A phenylalanine on a surface loop is the most distinctive residue of the site studied here, which belongs to a thioredoxin family protein from an unclassified Nitrosopumilus. The binder is a nanobody (VHH) of 124 residues. All structures and binding outcomes described below come from a predictive model, and none has been measured.

Target sequence: MKIQLITSEGCVGCEKIEKMLDEFRIDYELVDVAKNPRILEKFPVFMAPALIKNDEIVFTGVPKREEFLKKLGIDSNLK

Starting nanobody: QVQLVESGGSLVQPGGSLRLSCAASGRAVSTLTVGWFRQAPGKEREFVAAIGSSGGSTNYADSAKGRFTLSRDNTKNTVYLQMNSLKPDDTAVYYCAALDFYEDGGRYRVREYWGQGTQVTVSS

Folding the sequences together gives this model.
């Protein structure tokens, strides 16, 4: 499972997603738009955060905990 | 400086179709990441669809998939949102937005531009 979190400078919502990824012990790559703008050629998103799973945008912004788990395909009954 | 002007919003019956236009000036639209958002009265603005600067990558919100199609016409410097099978829930002001990238003082920067919106009303 390949997870990329698109971030930008001063992104408060990005910190919230990072905390949730860490809580569920999900490995991920941070992709800073300022340092890697070509990410937006492949994944057209307008705001951080945006989460990419296996080369598909699965959400943008900060979803509620249940939606986060659902979009990532994590069974909440296992934790 | 990028300027975006939306047009094409109208009153339409459920099941109908509309094509929205986002005309850009100041930059070639082929170099921009362009998106559509909408905001219904009393609700938060929500993402609808976006098209990347590389001329083919698109991203659709779940509510738009299968009904709405983005396209770009570089000769008119315009992005279109074709909306089919319209429902009353699609009633909103639709906004065009663009991301433009530039280098300033040795730093890579991103600037957002927004249009003023076009009203779409789907009513029986």
């Amino acid at each position: 499972m390949k997870i990329q979190l698109i971030t930008s400078e001063g992104c408060v919502g990005c910190e919230k997603i990072e905390k949730m990824l860490d809580e569920f012990r999900i490995d991920y790559e941070l992709v800073d738009v300022a340092k890697n703008p070509r990410i937006l050629e492949k994944f057209p998103v307008f705001m951080a955060p945006a989460l990419i799973k296996n080369d598909e945008i699965v959400f943008t912004g900060v979803p509620k905990r249940e939606e986060f788990l659902k979009k990532l395909g994590i069974d909440s009954n296992l934790k | 400086q990028v300027q975006l002007v939306e047009s094409g919003g109208s009153l339409v019956q459920p099941g109908g179709s509309l094509r929205l236009s986002c005309a850009a000036s100041g930059r070639a639209v082929s170099t921009l990441t362009v998106g559509w958002f909408r905001q219904a009265p009393g609700k938060e603005r929500e993402f609808v669809a976006a098209i990347g600067s590389s001329g083919g990558s698109t991203n659709y919100a779940d509510s738009a998939k299968g009904r709405f199609t983005l396209s770009r016409d570089n000769t008119k410097n315009t992005v279109y949102l074709q909306m089919n099978s319209l429902k009353p829930d699609d009633t909103a002001v639709y906004y065009c937005a663009a991301l433009d990238f530039y280098e300033d003082g040795g730093r890579y920067r991103v600037r957002e531009y927004w249009g003023q919106g076009t009203q779409v009303t789907v009513s029986s």

Residues are numbered sequentially along each chain, not by an antibody scheme. In the starting complex, that phenylalanine, target F46, is surrounded by binder T33, F37, A50, A97 and L99. On one side, CDR3 reaches the helical target residues P37 and L40. On the other, CDR2 meets target P44 and I57, and framework D62 forms a salt bridge with target K71. Each trial modifies the baseline, meaning the best design so far, and is judged against it.

Trial 1 combines G35->R in CDR1 with R107->V in CDR3. The glycine only grazes target F46, and the arginine has no lasting contact with the target. According to the prediction, this variant binds worse than the baseline. The model cannot place it with confidence. A long, charged side chain at position 35 may crowd the space around target F46, although the two replacements cannot be separated.

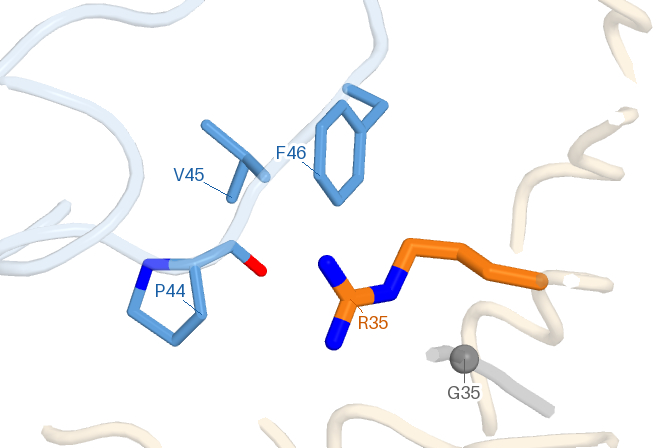
Binder G35->R near target P44, V45 and F46, with the old side chain in gray, the new one in orange and target residues in blue. The close-ups each come from a single predicted structure, whose polar contacts are dashed; the text follows the consensus of the predictions, so the two can differ.

Trial 2 tests T33->F + G35->L, both in CDR1. Binder T33 rests against target P44 and F46, while G35 lies at the limit of contact with F46. Under these replacements, the interface is expected to weaken, and no reliable binding geometry emerges. Both new side chains are hydrophobic, but together they probably occupy room that the target loop needs.

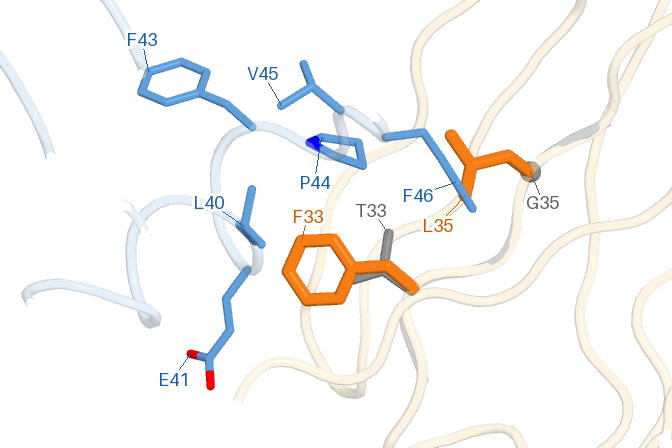
T33->F + G35->L, superimposed on the baseline pose, with target L40, E41 and F43 to F46.

Trial 3 concerns S54->Y + L99->Q. In CDR2, S54 brushes target E41, and in CDR3, L99 lies against target L40 and F46. The predicted consequence is that binding worsens. The variant's position on the target is uncertain. Placing a polar amide between two hydrophobic target residues is a plausible cause, though the tyrosine may also contribute.

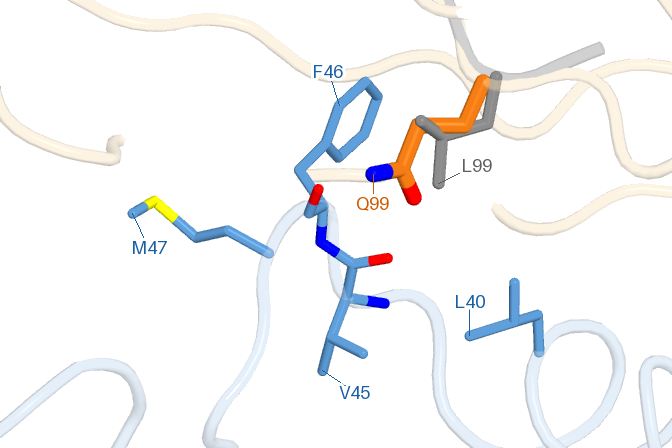
L99->Q, superimposed on the baseline pose, with target L40, V45, F46 and M47.

Trial 4 makes the single replacement T33->V, at the threonine that touches target P44 and F46. The variant is predicted to bind better and becomes the baseline. Valine keeps both contacts, while binder S53 now meets target E41 and binder Y108 gains a hydrogen bond to target R38. Valine has nearly the shape of threonine, with a methyl in place of the hydroxyl, so it likely suits the two nonpolar rings without demanding much more space.

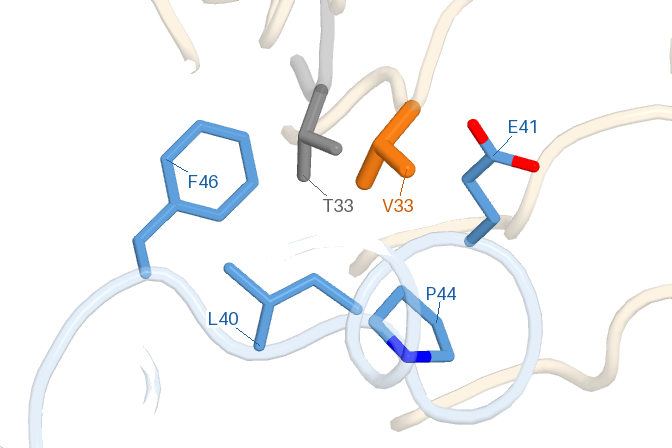
T33->V among target L40, E41, P44 and F46.

Trial 5 introduces N59->F + E103->D. In the baseline, N59 of CDR2 hydrogen-bonds to the backbone of target P44 and touches I57, whereas E103 of CDR3 makes no consistent contact. With this pair, the modelled interface becomes stronger, and both replacements are carried forward. Binder F59 gives up the hydrogen bond but spreads across the target's strand residues I57, F59 and T60, and binder D103 still has no steady partner. Broader nonpolar contact is the likelier explanation, although neither replacement is tested alone against this baseline.

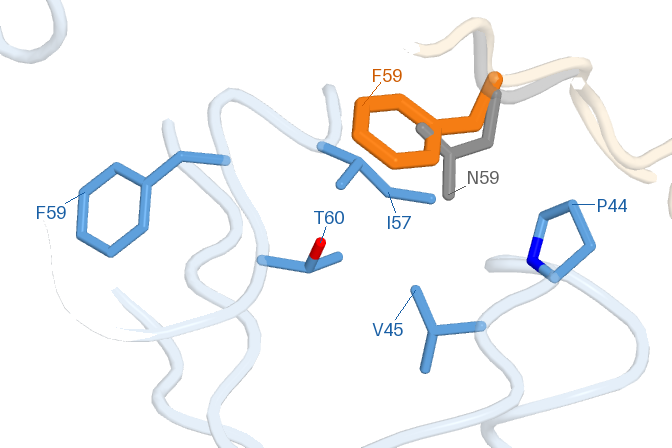
Binder N59->F beside target P44, V45, I57, F59 and T60.

Trial 6 turns to Y108->I in CDR3, where the tyrosine lies against target P37 and R38. Predicted binding improves, and I108 joins the baseline. The isoleucine touches the same two residues, so the contacts alone do not explain the gain. A compact aliphatic side chain may simply fit better against the proline ring and the nonpolar stem of the arginine.

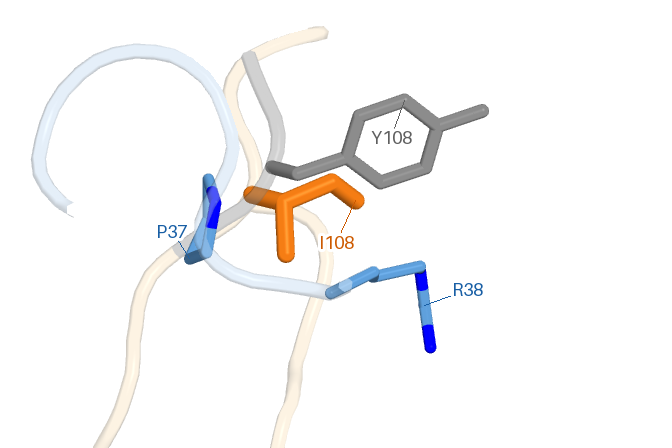
Y108->I next to target P37 and R38.

Trial 7 pairs A50->L in CDR2 with V110->M in CDR3. The alanine contacts target P44 and F46, and the valine contacts target P37. According to the prediction, the variant binds far worse than the baseline, and it has no well-defined docking position. Both replacements enlarge residues that already touch the target. Leucine may intrude on the space for target F46, but an effect of the methionine cannot be excluded.

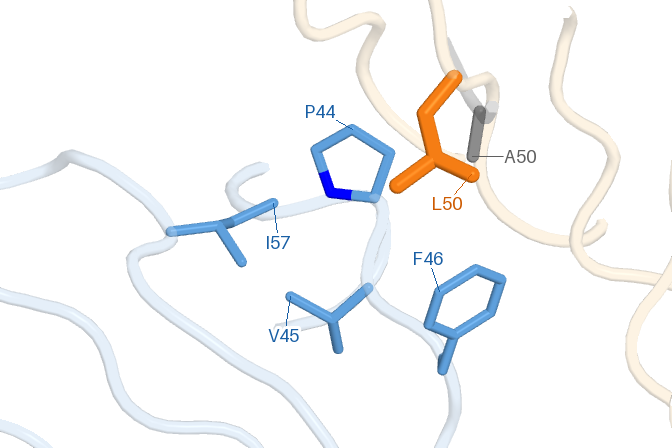
A50->L with target P44, V45, F46 and I57.

Trial 8 applies L99->S + I108->Y within CDR3. Binder L99 bridges target L40 and F46, and I108 covers target P37 and R38. Under these replacements, the interface is expected to become much weaker. The model does not settle on an arrangement of the complex. Restoring the tyrosine presumably gives back the gain of trial 6, and a small, polar serine would leave a gap beside two hydrophobic target residues.

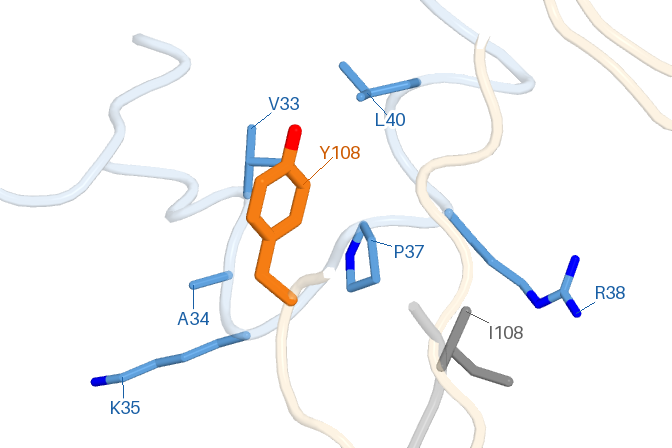
I108->Y, superimposed on the baseline pose, with target residues including P37, R38 and L40.

Trial 9 examines L99->P alone, again replacing the leucine that contacts target L40 and F46. Here the computed binding worsens sharply, and no trustworthy contacts can be assigned. Proline lacks the reach of leucine and also restricts the backbone, so it may disturb both the packing and the shape of CDR3. Together with the glutamine and serine variants, this suggests a need for a sizeable nonpolar side chain.

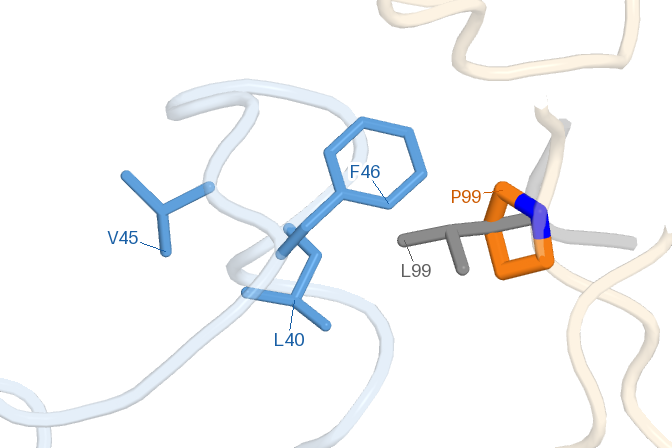
L99->P, superimposed on the baseline pose, with target L40, V45 and F46.

Trial 10 makes T58->Y in CDR2, where the threonine has only marginal contact with target P44. The variant is predicted to bind about as well as the baseline, which stays unchanged. The tyrosine finds no stable partner on the target. This side chain probably points away from the interface, where extra bulk matters little.

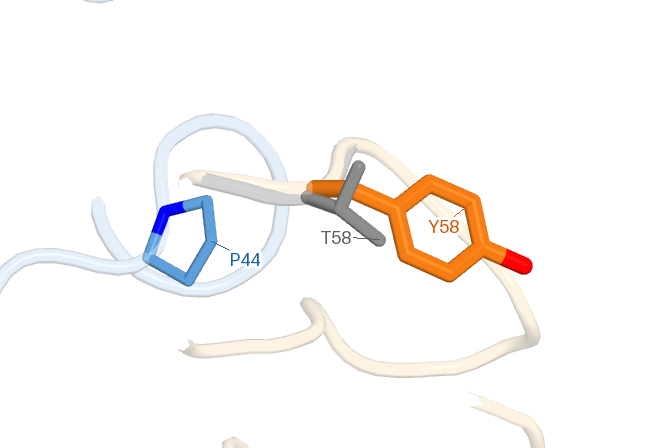
T58->Y near target P44.

Trial 11 tests F101->R in CDR3. The phenylalanine lies across the target helix, touching P37, R38, L40 and E41. With arginine in its place, the modelled interface becomes far weaker, and the nanobody cannot be positioned reliably. Although arginine could in principle pair with target E41, it removes a hydrophobic surface from L40 and brings positive charge toward R38, either of which could account for the loss.

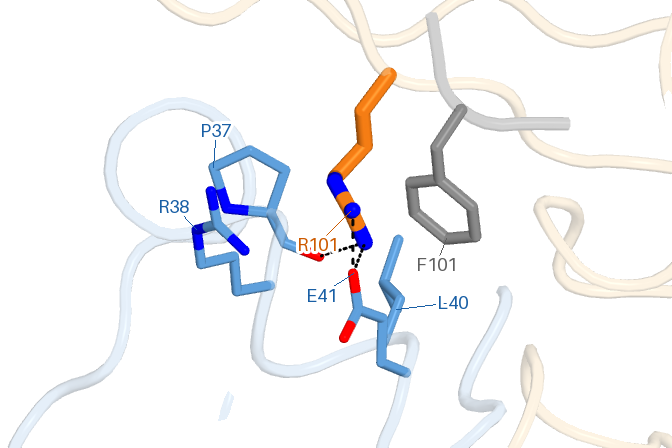
F101->R with target P37, R38, L40 and E41.

Trial 12 involves V34->W + S57->D. In CDR1, V34 scarcely reaches target F46. In CDR2, S57 makes two hydrogen bonds to the backbone of target K42, one from its own backbone and one from its side chain. Predicted binding falls by a wide margin. Binder W34 remains peripheral, while D57 touches target K42 with neither hydrogen bond, and binder S53 loses its backbone bond and packing with target E41. Aspartate cannot donate a hydrogen bond as serine does and may dislodge this part of CDR2, though the bulky tryptophan could also distort the nanobody.

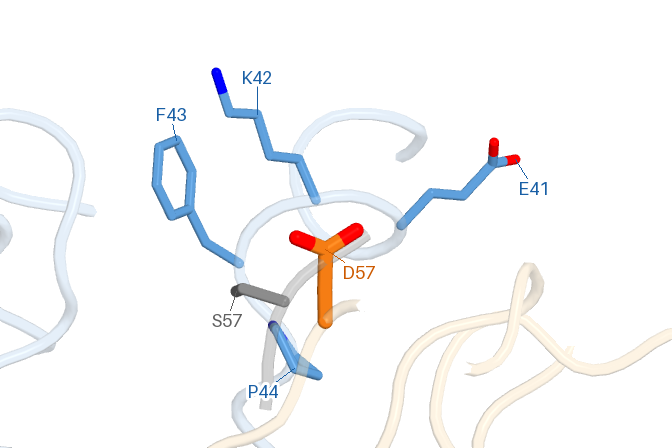
S57->D beside target E41, K42, F43 and P44.

Trial 13 restores two starting residues with F59->N + I108->Y. Binder F59 rests on target I57, F59 and T60, and binder I108 on target P37 and R38. According to the prediction, this variant binds far worse than the baseline. The asparagine regains its hydrogen bond to the backbone of target P44 but keeps only I57 among the strand contacts. The tyrosine retains both partners and adds a hydrogen bond to target E41. Elsewhere, binder V33 parts from target E41 and binder F101 from target R38. In agreement with trials 5 and 6, nonpolar fit appears to be worth more than hydrogen bonds at these two positions.

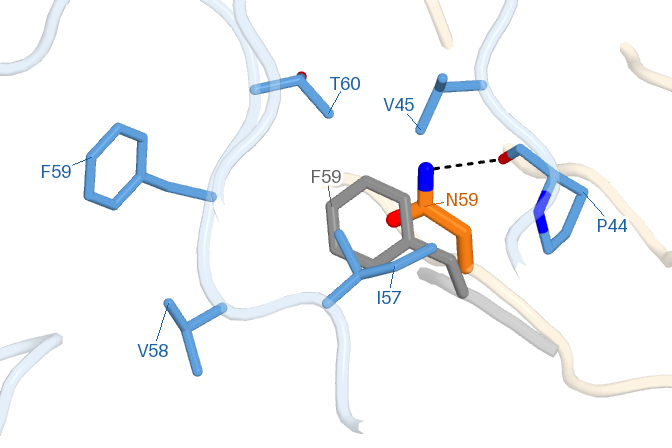
Binder F59->N with target P44, V45 and I57 to T60.

Trial 14 makes F101->I, replacing the ring that spans target P37, R38, L40 and E41. Under this replacement, the interface is expected to be neither appreciably stronger nor weaker, and the baseline keeps F101. Isoleucine contacts target R38 and L40, and its backbone forms a hydrogen bond to R38. It does not reach P37 or E41, and binder V33 also loses touch with target E41. Set beside the arginine variant, this suggests that hydrophobic character matters more here than an aromatic ring.

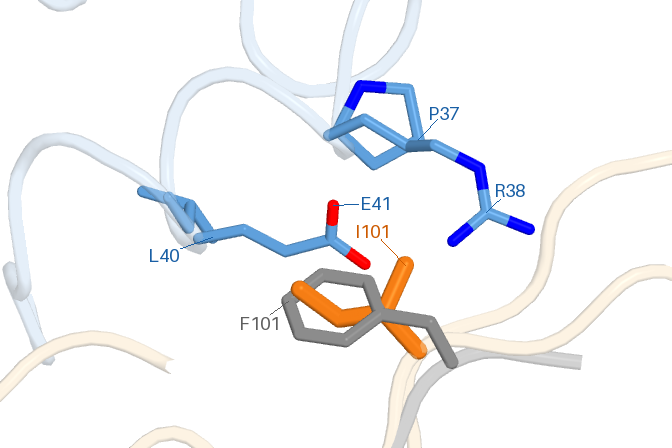
F101->I with target P37, R38, L40 and E41.

Trial 15 addresses S53->K in CDR2. The serine sits against target E41, and their backbones share a hydrogen bond. The computed result is that binding worsens greatly. Lysine preserves both interactions and adds a salt bridge to E41, but its charge also comes close to target R38, and binder F101 loses contact with target P37 and R38. Repulsion and disturbed CDR3 packing seem to outweigh the new ion pair.

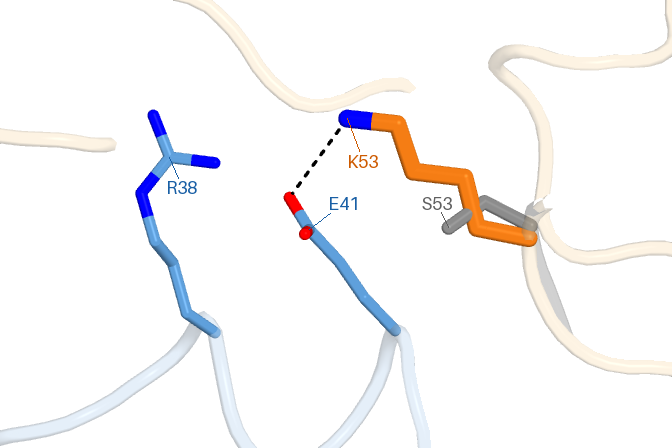
S53->K near target R38 and E41.

Trial 16 introduces V33->D in CDR1, where the valine touches target E41, P44 and F46. The variant is predicted to bind far worse than the baseline, and no dependable complex is obtained. Aspartate would bury a negative charge against two nonpolar rings and close to a glutamate. Of the four residues tried here, valine is the only one that is both small and nonpolar, which likely explains its advantage.

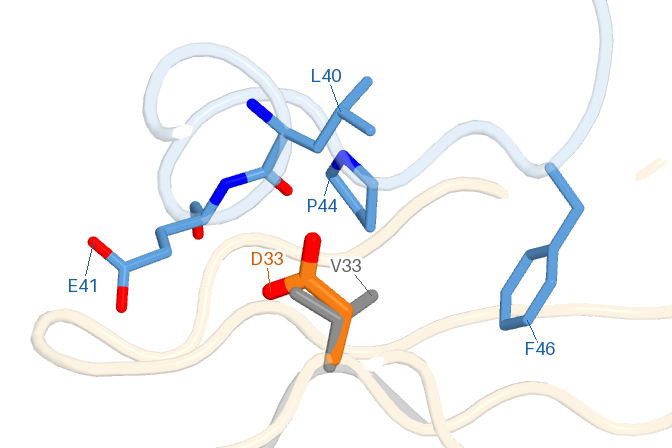
V33->D, superimposed on the baseline pose, with target L40, E41, P44 and F46.

The best design overall is the baseline established in trial 6, carrying T33->V + N59->F + E103->D + Y108->I. It is predicted to bind far better than the starting nanobody, and its interface is modelled with confidence.

Final nanobody: QVQLVESGGSLVQPGGSLRLSCAASGRAVSTLVVGWFRQAPGKEREFVAAIGSSGGSTFYADSAKGRFTLSRDNTKNTVYLQMNSLKPDDTAVYYCAALDFYDDGGRIRVREYWGQGTQVTVSS

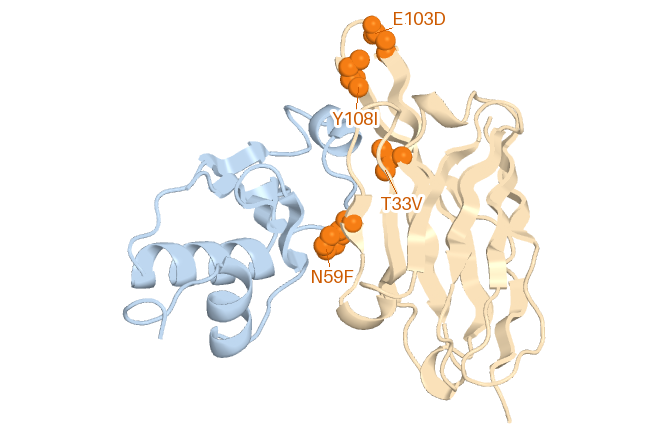
The whole final complex, with the target in pale blue, the binder in pale orange and the side chains that differ from the start as orange spheres.

For this target, the predictions favor a hydrophobic pocket for F46 formed by binder V33, F37, A50, A97 and L99. Position 33 does best with a small nonpolar side chain and position 99 with leucine, while positions 35 and 50 are probably best left small, though each is enlarged only alongside another replacement. Nonpolar contacts on both flanks are also favored: phenylalanine at binder position 59 against the target strand, and phenylalanine or isoleucine at 101 with isoleucine at 108 against the helix bearing P37, R38 and L40. The polar contacts of the favored design come from binder S53 and S57, which bond to the backbone of target E41 and K42, and from binder D62, which pairs with target K71 despite lying near E67 and is untested. The predictions argue against adding bulk or charge to the pocket, bringing positive charge near target R38, and giving up nonpolar packing for an extra hydrogen bond or salt bridge.